# Mutating an antibody Fv against a YcfA family protein

The target, a YcfA family protein from Halobacteria: MAKGTFSGKEIVKVMVNSGIYEWDRTNGDHAILRWEPPADHDSDARTVPVPLHDEVNMGTLRSIAEQAGAKDFDEFCAWIKRNR

The starting Fv: VH: QVQLVQSGAEVKKPGSSVKVSCKASGGTFGRSYVSWVRQAPGQGLEWMGRINIYSRTTNYAQKFQGRVTITADESTSTAYMELSSLRSEDTAVYYCASNDPNEDLFAGTLSIWGQGTMVTVSS VL: DIQMTQSPSSLSASVGDRVTITCRASQGIGFMLAWYQQKPGKAPKLLIYDASSLHTGVPSRFSGSGSGTDFTFTISSLQPEDIATYYCQQGSGRRYTFGGGTKVEIK

Predicted structure:
Amino acid sequence: MAKGTFSGKEIVKVMVNSGIYEWDRTNGDHAILRWEPPADHDSDARTVPVPLHDEVNMGTLRSIAEQAGAKDFDEFCAWIKRNR
Amino acid sequence: QVQLVQSGAEVKKPGSSVKVSCKASGGTFGRSYVSWVRQAPGQGLEWMGRINIYSRTTNYAQKFQGRVTITADESTSTAYMELSSLRSEDTAVYYCASNDPNEDLFAGTLSIWGQGTMVTVSS
Amino acid sequence: DIQMTQSPSSLSASVGDRVTITCRASQGIGFMLAWYQQKPGKAPKLLIYDASSLHTGVPSRFSGSGSGTDFTFTISSLQPEDIATYYCQQGSGRRYTFGGGTKVEIK
Repeated sequence: MAKGTFSGKEIVKVMVNSGIYEWDRTNGDHAILRWEPPADHDSDARTVPVPLHDEVNMGTLRSIAEQAGAKDFDEFCAWIKRNR
Repeated sequence: QVQLVQSGAEVKKPGSSVKVSCKASGGTFGRSYVSWVRQAPGQGLEWMGRINIYSRTTNYAQKFQGRVTITADESTSTAYMELSSLRSEDTAVYYCASNDPNEDLFAGTLSIWGQGTMVTVSS
Repeated sequence: DIQMTQSPSSLSASVGDRVTITCRASQGIGFMLAWYQQKPGKAPKLLIYDASSLHTGVPSRFSGSGSGTDFTFTISSLQPEDIATYYCQQGSGRRYTFGGGTKVEIK
């Protein structure tokens, strides 16, 4: 597919390396990523579980994108691919 | 091959400030973070803070919050660390370090290091 | 900040011995742990990243394992050139932390 396949490690790497998310904890085979909004920002904190599989299926990838607050799934995938 | 080249050694008086530079040579930092790490004589490594060269977002170790300022000039591929209100215990070698933009590493993995800058604080 | 407790602070071993160094994080860091070697007067050198991955050009006698809070670094057969101080470092979030270091000597 044009999006290709991503490993959980690749997804976590891009999200953590952005400086937006931090690795809050590990729960089983999932990395639990967290974003804290700035103090003067009117937004809820986000928690994004990412499975650490060699290949993350499309449904799970859509869920990750949604929980990360992505407005466009294809842009989220492009962002991961661009920064892998 | 990206190399990190730091400014030369400095001798400072207590209460003053020091600003150390770190330039990427043979390439750029890319969208990487640059960290500053210090080591007092005979002591361990101590992470001070980082900056994203592109976004200018910074994060500092709790111990240095309020005394350290890390900046960057993307156009010259140079990062800077300024430490204020210097004390004798700030005598250390100061390193810049980064994840090599040509390697597929997490930002927190410091694969390339500058040569170090000795800062001596004495009366 | 996440504290990294590294043990032992120093050790002495013979050439050919297996050397083991441990590092414990004060909270979970996943696999976001690196190991560095530092010789006197030199900058640290990355050996192991992502807890267990060998950096390019690093001899295979060096290895790492662990995840979460407990990590181990091993030199399978100590060589004279391995005399150095070794550091663990967590890189899991916005702020990183080094362990206290382990000085390795040949007896």

Numbering runs sequentially along each chain, without an antibody numbering scheme. The starting Fv covered a target helix (K9 to S18), the following loop (G19 to Y21) and a strand (E22 to T26). Its heavy chain mostly met the helix, and its light chain mostly the strand.

Every structure and outcome here is a computed prediction, with no experiment behind it. Each variant was built on and compared with the reference, meaning the best design up to then.

## 1. Light-chain F31→N

F31, in CDR-L1, packed against target K9, W23 and L52. The asparagine variant was predicted to lose affinity. It had no reliable pose, and a small polar amide probably covered this greasy patch poorly.

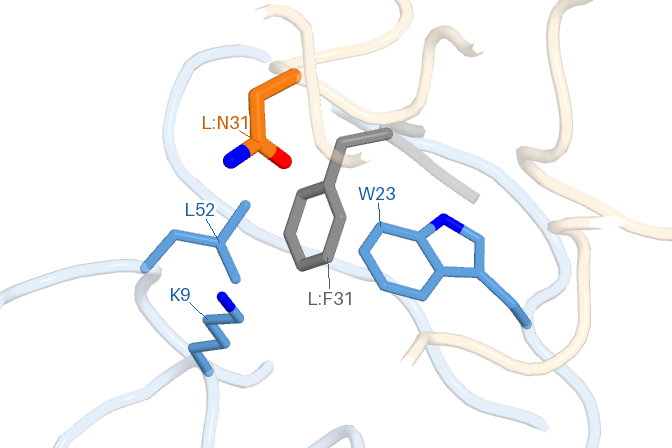
Light-chain F31→N by target K9, W23 and L52, with the old side chain gray, the new orange and target residues blue. Only one of the repeated predictions is pictured each time, with dashes for its possible hydrogen bonds; the text goes by what most predictions agree on, which may be fewer bonds.

## 2. Heavy-chain R50→N

R50, in CDR-H2, only grazed target G19. The computed outcome was a wash. N50 made no lasting contact, and the pose shifted, trading some hydrogen bonds for others. The arginine had apparently contributed little.

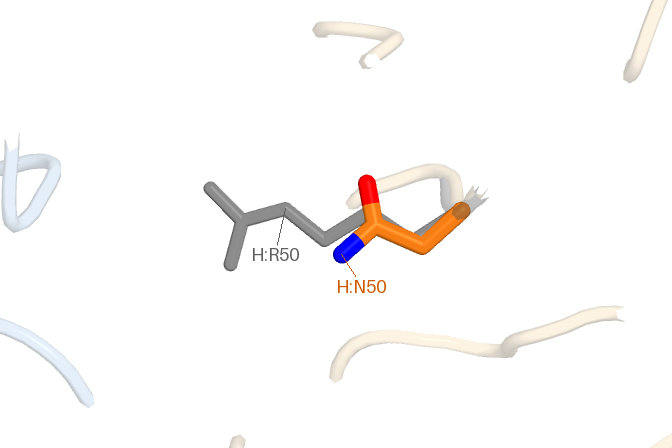
Heavy-chain R50→N, with the old binder overlaid on the new pose and no target residue close enough to draw.

## 3. Light-chain G93→F

G93, in CDR-L3, brushed target E22 and W23. According to the prediction, this variant bound worse than the reference. Its placement was uncertain; the ring may have lacked room, or the loop may have needed glycine's flexibility.

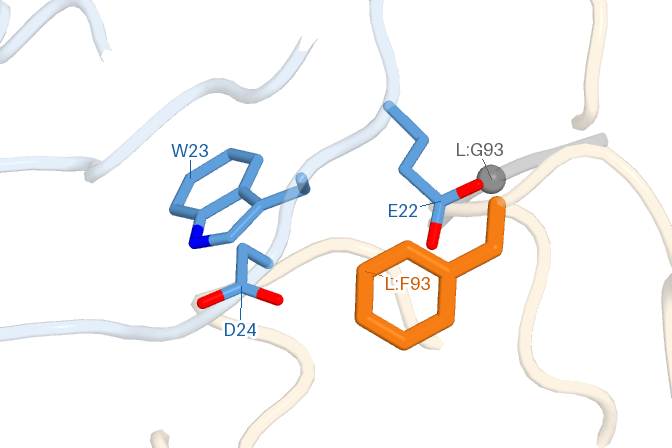
Light-chain G93→F overlaid on the earlier pose, by target E22, W23 and D24.

## 4. Light-chain F31→D

Aspartate replaced the ring lying against target K9, W23 and L52. In the model, this form performed worse than the reference. No dependable pose emerged, suggesting that a possible charge pair with the lysine could not replace nonpolar packing.

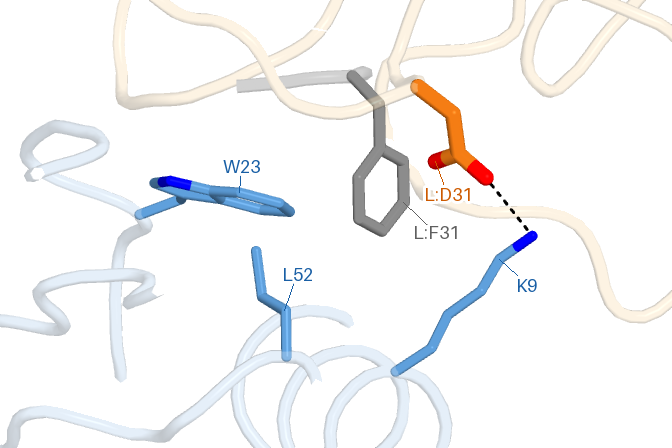
Light-chain F31→D by target K9, W23 and L52.

## 5. Light-chain D50→Y

D50, in CDR-L2, formed a salt bridge with target K9. The tyrosine variant was expected to lose affinity. It could not be placed with confidence, plausibly because a bulky neutral ring left the lysine without its partner.

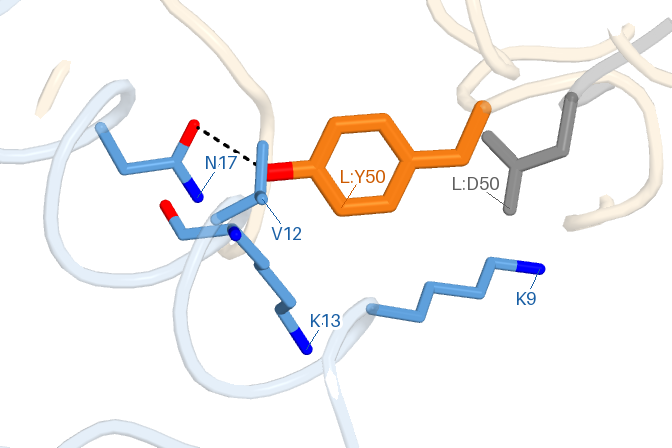
Light-chain D50→Y by target K9, V12, K13 and N17.

## 6. Light-chain G30→R + G93→K

The backbone of G30, in CDR-L1, hydrogen-bonded to target T26, while G93 skimmed target E22 and W23. The predicted outcome was a loss, with no trustworthy pose. Long cationic side chains may have crowded the strand, though neither mutation could be blamed individually.

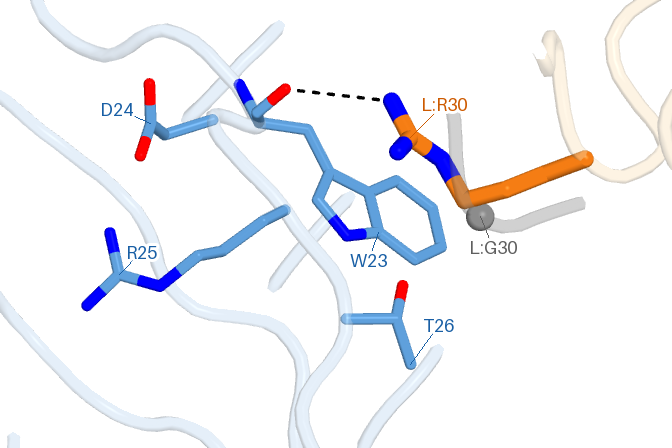
Light-chain G30→R by target W23, D24, R25 and T26.

## 7. Heavy-chain Y33→R

Y33, in CDR-H1, hydrogen-bonded to the target backbone at N17, S18 and G19. The arginine variant was predicted to bind better, and became the reference.

In a shifted pose, R33 bonded to the backbone of target V16 and Y21, packed against V16 and formed a salt bridge with E22. Heavy-chain R50 and N52 also engaged E22, while light-chain R94 lost its bridge to it. Arginine's branched, charged tip probably helped by serving backbone carbonyls and a carboxylate together.

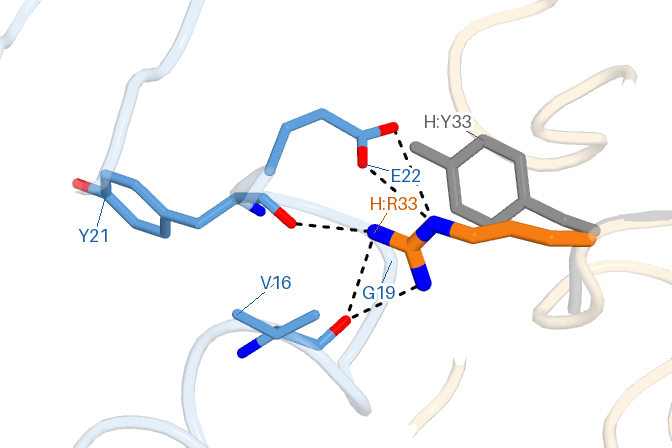
Heavy-chain Y33→R by target V16, G19, Y21 and E22, with the old binder overlaid on the new pose.

## 8. Heavy-chain R33→N

R33 linked target V16, Y21 and E22. With asparagine there, the modelled Fv fell behind the reference. N33 held no steady contact, presumably lacking both the reach and the charge.

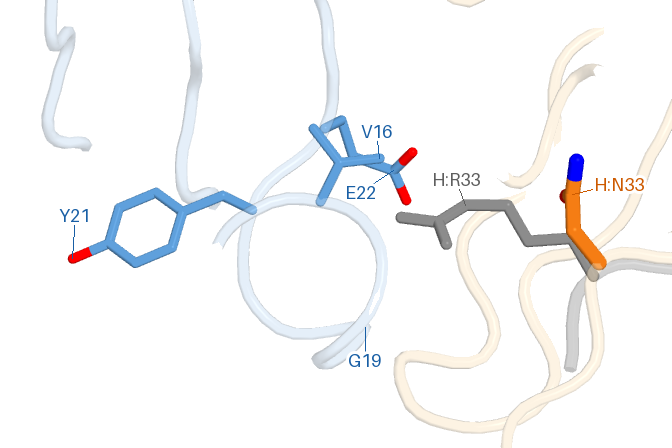
Heavy-chain R33→N by target V16, G19, Y21 and E22.

## 9. Light-chain F31→M

In this reference, F31 rested on target K9 and W23. The methionine variant was predicted to keep the reference's affinity, and was not carried forward. M31 only grazed K9, while heavy-chain R31 gained a bond to the target N17 backbone. Staying nonpolar may have mattered more than keeping the ring.

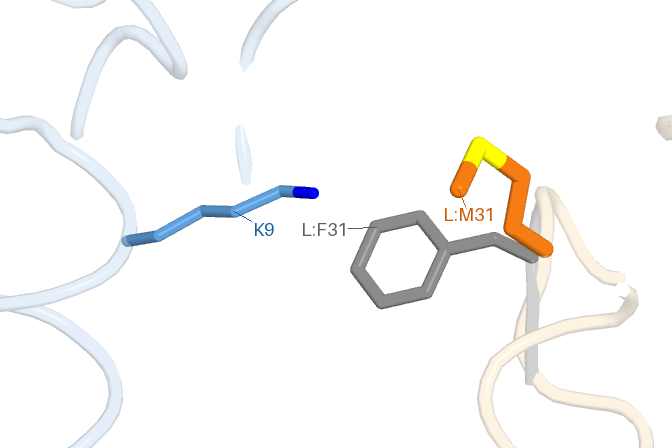
Light-chain F31→M by target K9, with the old binder overlaid on the new pose.

## 10. Heavy-chain R33→K

R33 paired with target E22 and bonded to the V16 and Y21 backbone. The computed result for lysine was a loss. K33 kept the salt bridge and the V16 hydrogen bond, but not the Y21 bond or V16 packing. Charge alone thus seemed insufficient.

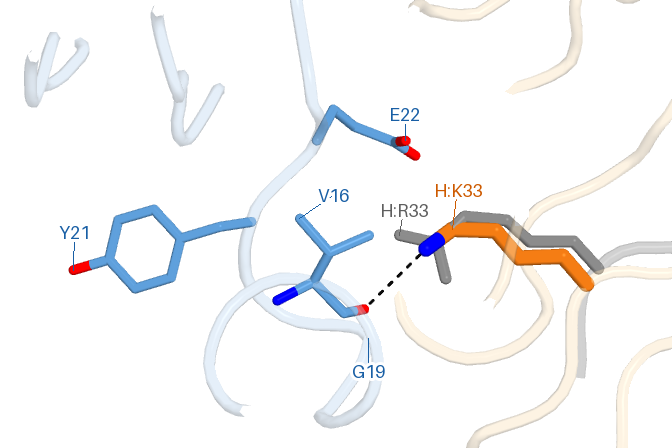
Heavy-chain R33→K by target V16, G19, Y21 and E22.

## 11. Heavy-chain R33→T + light-chain F31→I

The old residues touched target V16, Y21 and E22, and target K9 and W23, respectively. According to the prediction, this variant bound far worse, and its pose was unresolved. Losing the arginine's network likely hurt, but the isoleucine's share remained unknown.

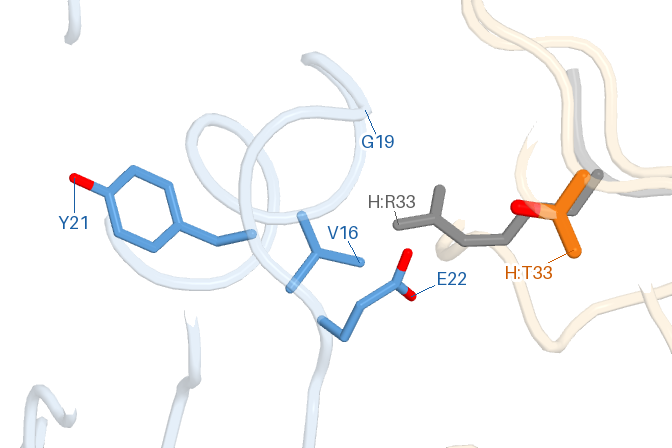
Heavy-chain R33→T by target V16, G19, Y21 and E22.

## 12. Heavy-chain R50→N + T57→R

In CDR-H2, R50 now formed a salt bridge with target E22, which T57 only brushed. This form outperformed the reference in the model, and both mutations were carried forward.

N50 had no stable contact, but R57 reached another target loop, packing and forming a salt bridge with E36 and bonding to the E36 and P37 backbone. Light-chain F31 also picked up target L52. The new anchor was a plausible cause, but T57→R was never tried alone, and R50→N only in an earlier pose.

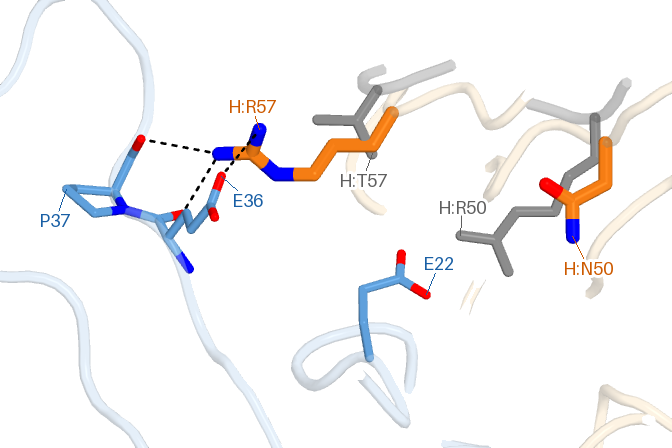
Heavy-chain R50→N + T57→R by target E22, E36 and P37.

## 13. Light-chain S92→D

S92, in CDR-L3, packed against target W23 and bonded through its backbone to W23 and T26. Predicted affinity held level, so serine stayed. D92 hydrogen-bonded to both, but light-chain R94 lost its backbone pairing with W23, so gains and losses perhaps cancelled.

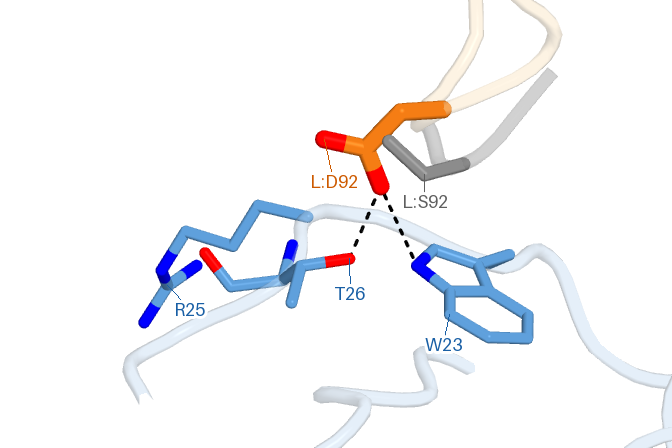
Light-chain S92→D by target W23, R25 and T26.

## 14. Heavy-chain N52→V + light-chain G93→S

N52, in CDR-H2, hydrogen-bonded to target E22 and the G19 backbone; G93 lightly touched target W23 and D24. The predicted outcome was a large loss, without a credible pose. Valine's side chain cannot make those bonds, though replacing the glycine may also have hurt.

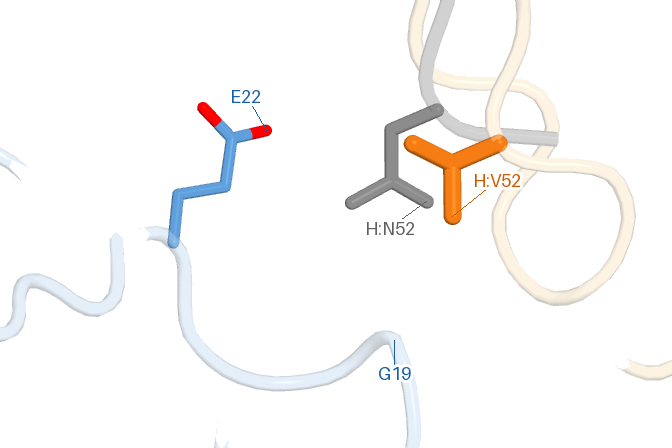
Heavy-chain N52→V by target G19 and E22.

## 15. Light-chain F31→E

F31 again covered target K9, W23 and L52. The glutamate variant was computed to bind worse than the reference. E31 did form a salt bridge with K9, but lost the packing. As with asparagine and aspartate, polarity appeared to suit this patch badly.

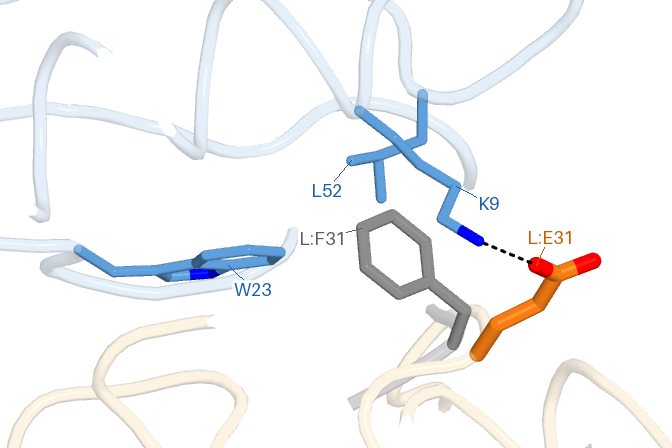
Light-chain F31→E by target K9, W23 and L52.

## 16. Heavy-chain N52→Y

N52 bridged target G19 and E22. The tyrosine form performed far worse in the prediction. Y52 packed against E22 and bonded to the target W23 backbone. Heavy-chain R57 and light-chain R94 gained bridges to E22, but heavy-chain R33 lost its own, and R57 lost its bond to the target E36 backbone. The ring probably disrupted a network that the small amide fitted.

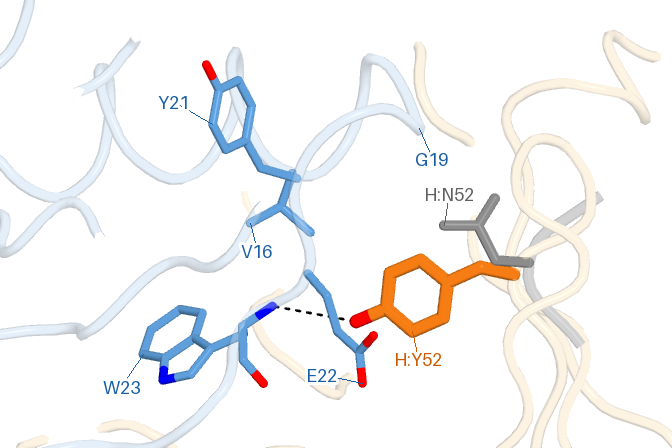
Heavy-chain N52→Y by target V16, G19, Y21, E22 and W23.

## 17. Heavy-chain F106→E

F106, in CDR-H3, packed against target K9, V12, K13 and W23. The glutamate variant was expected to retain the reference's affinity, and was not kept. E106 packed only against K13. The contacts did not explain this tolerance, though the ring may have been an imperfect fit.

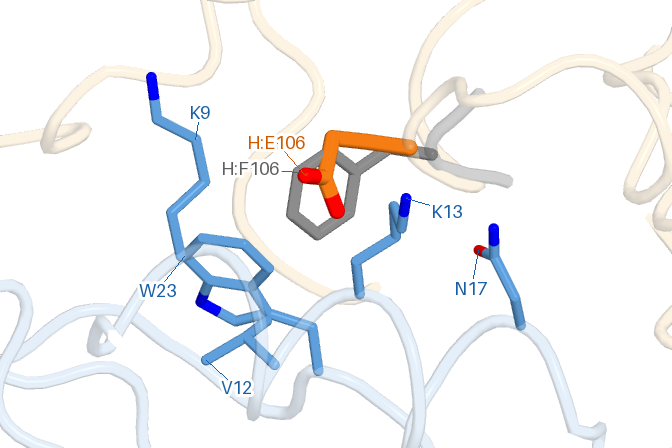
Heavy-chain F106→E by target K9, V12, K13, N17 and W23.

## 18. Heavy-chain F106→I

Isoleucine replaced the same ring against target K9, V12, K13 and W23. The predicted outcome was a large gain, making this the reference.

I106 gave up K9, kept the other three and added target V16. Heavy-chain R31 and P101 also gained hydrogen bonds with target N17. A compact, branched hydrophobe probably fitted between helix and tryptophan better than a flat ring or an acid.

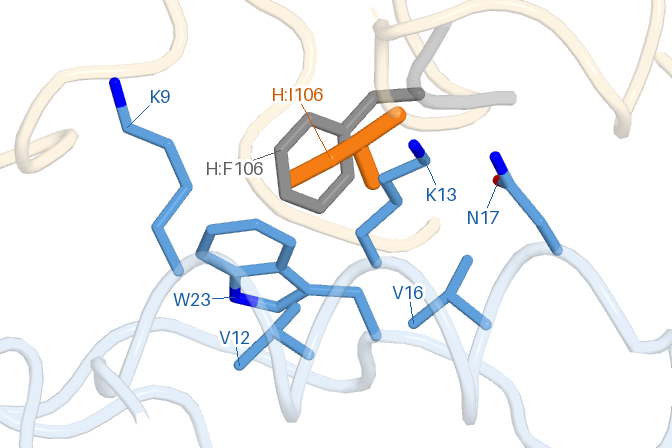
Heavy-chain F106→I by target K9, V12, K13, V16, N17 and W23.

## The best design

Variant 18 was best overall, with a confidently modelled interface and far better predicted binding than the start. It carried heavy-chain Y33→R + R50→N + T57→R + F106→I and an unchanged light chain.

Its sequence: VH: QVQLVQSGAEVKKPGSSVKVSCKASGGTFGRSRVSWVRQAPGQGLEWMGNINIYSRRTNYAQKFQGRVTITADESTSTAYMELSSLRSEDTAVYYCASNDPNEDLIAGTLSIWGQGTMVTVSS VL: DIQMTQSPSSLSASVGDRVTITCRASQGIGFMLAWYQQKPGKAPKLLIYDASSLHTGVPSRFSGSGSGTDFTFTISSLQPEDIATYYCQQGSGRRYTFGGGTKVEIK

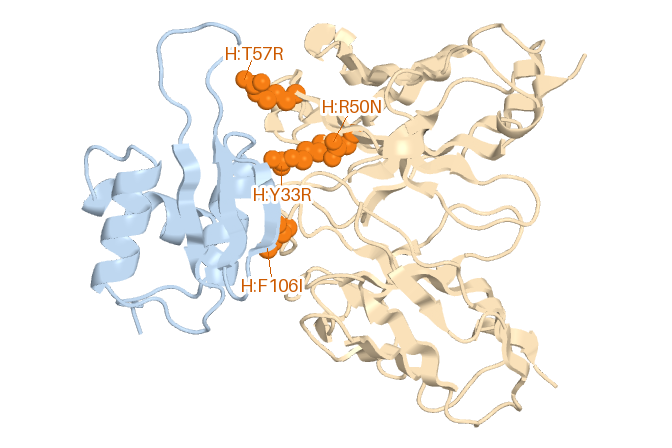
The final complex, with the target pale blue, the binder pale orange and mutated side chains as orange spheres.

## What this target wants

The predictions favored isoleucine at heavy-chain 106, against target V12, K13, V16 and W23. Around target E22 and the neighboring backbone, they favored arginine at heavy-chain 33 and the small amide of heavy-chain N52. Arginine at heavy-chain 57, introduced together with N50, extended the interface to target E36.

Target K9 was best served by light-chain D50 for charge, with phenylalanine or methionine at light-chain 31. Heavy-chain D104 paired with target K13, the CDR-H3 backbone held N17, and light-chain R94 met D24 and E36, although these contacts were not tested directly.

The predictions argued against polar residues at light-chain 31, tyrosine at light-chain 50 or heavy-chain 52, and shorter substitutes for heavy-chain R33, even lysine. Every variant replacing light-chain G93 also fared worse, though only phenylalanine was tried alone.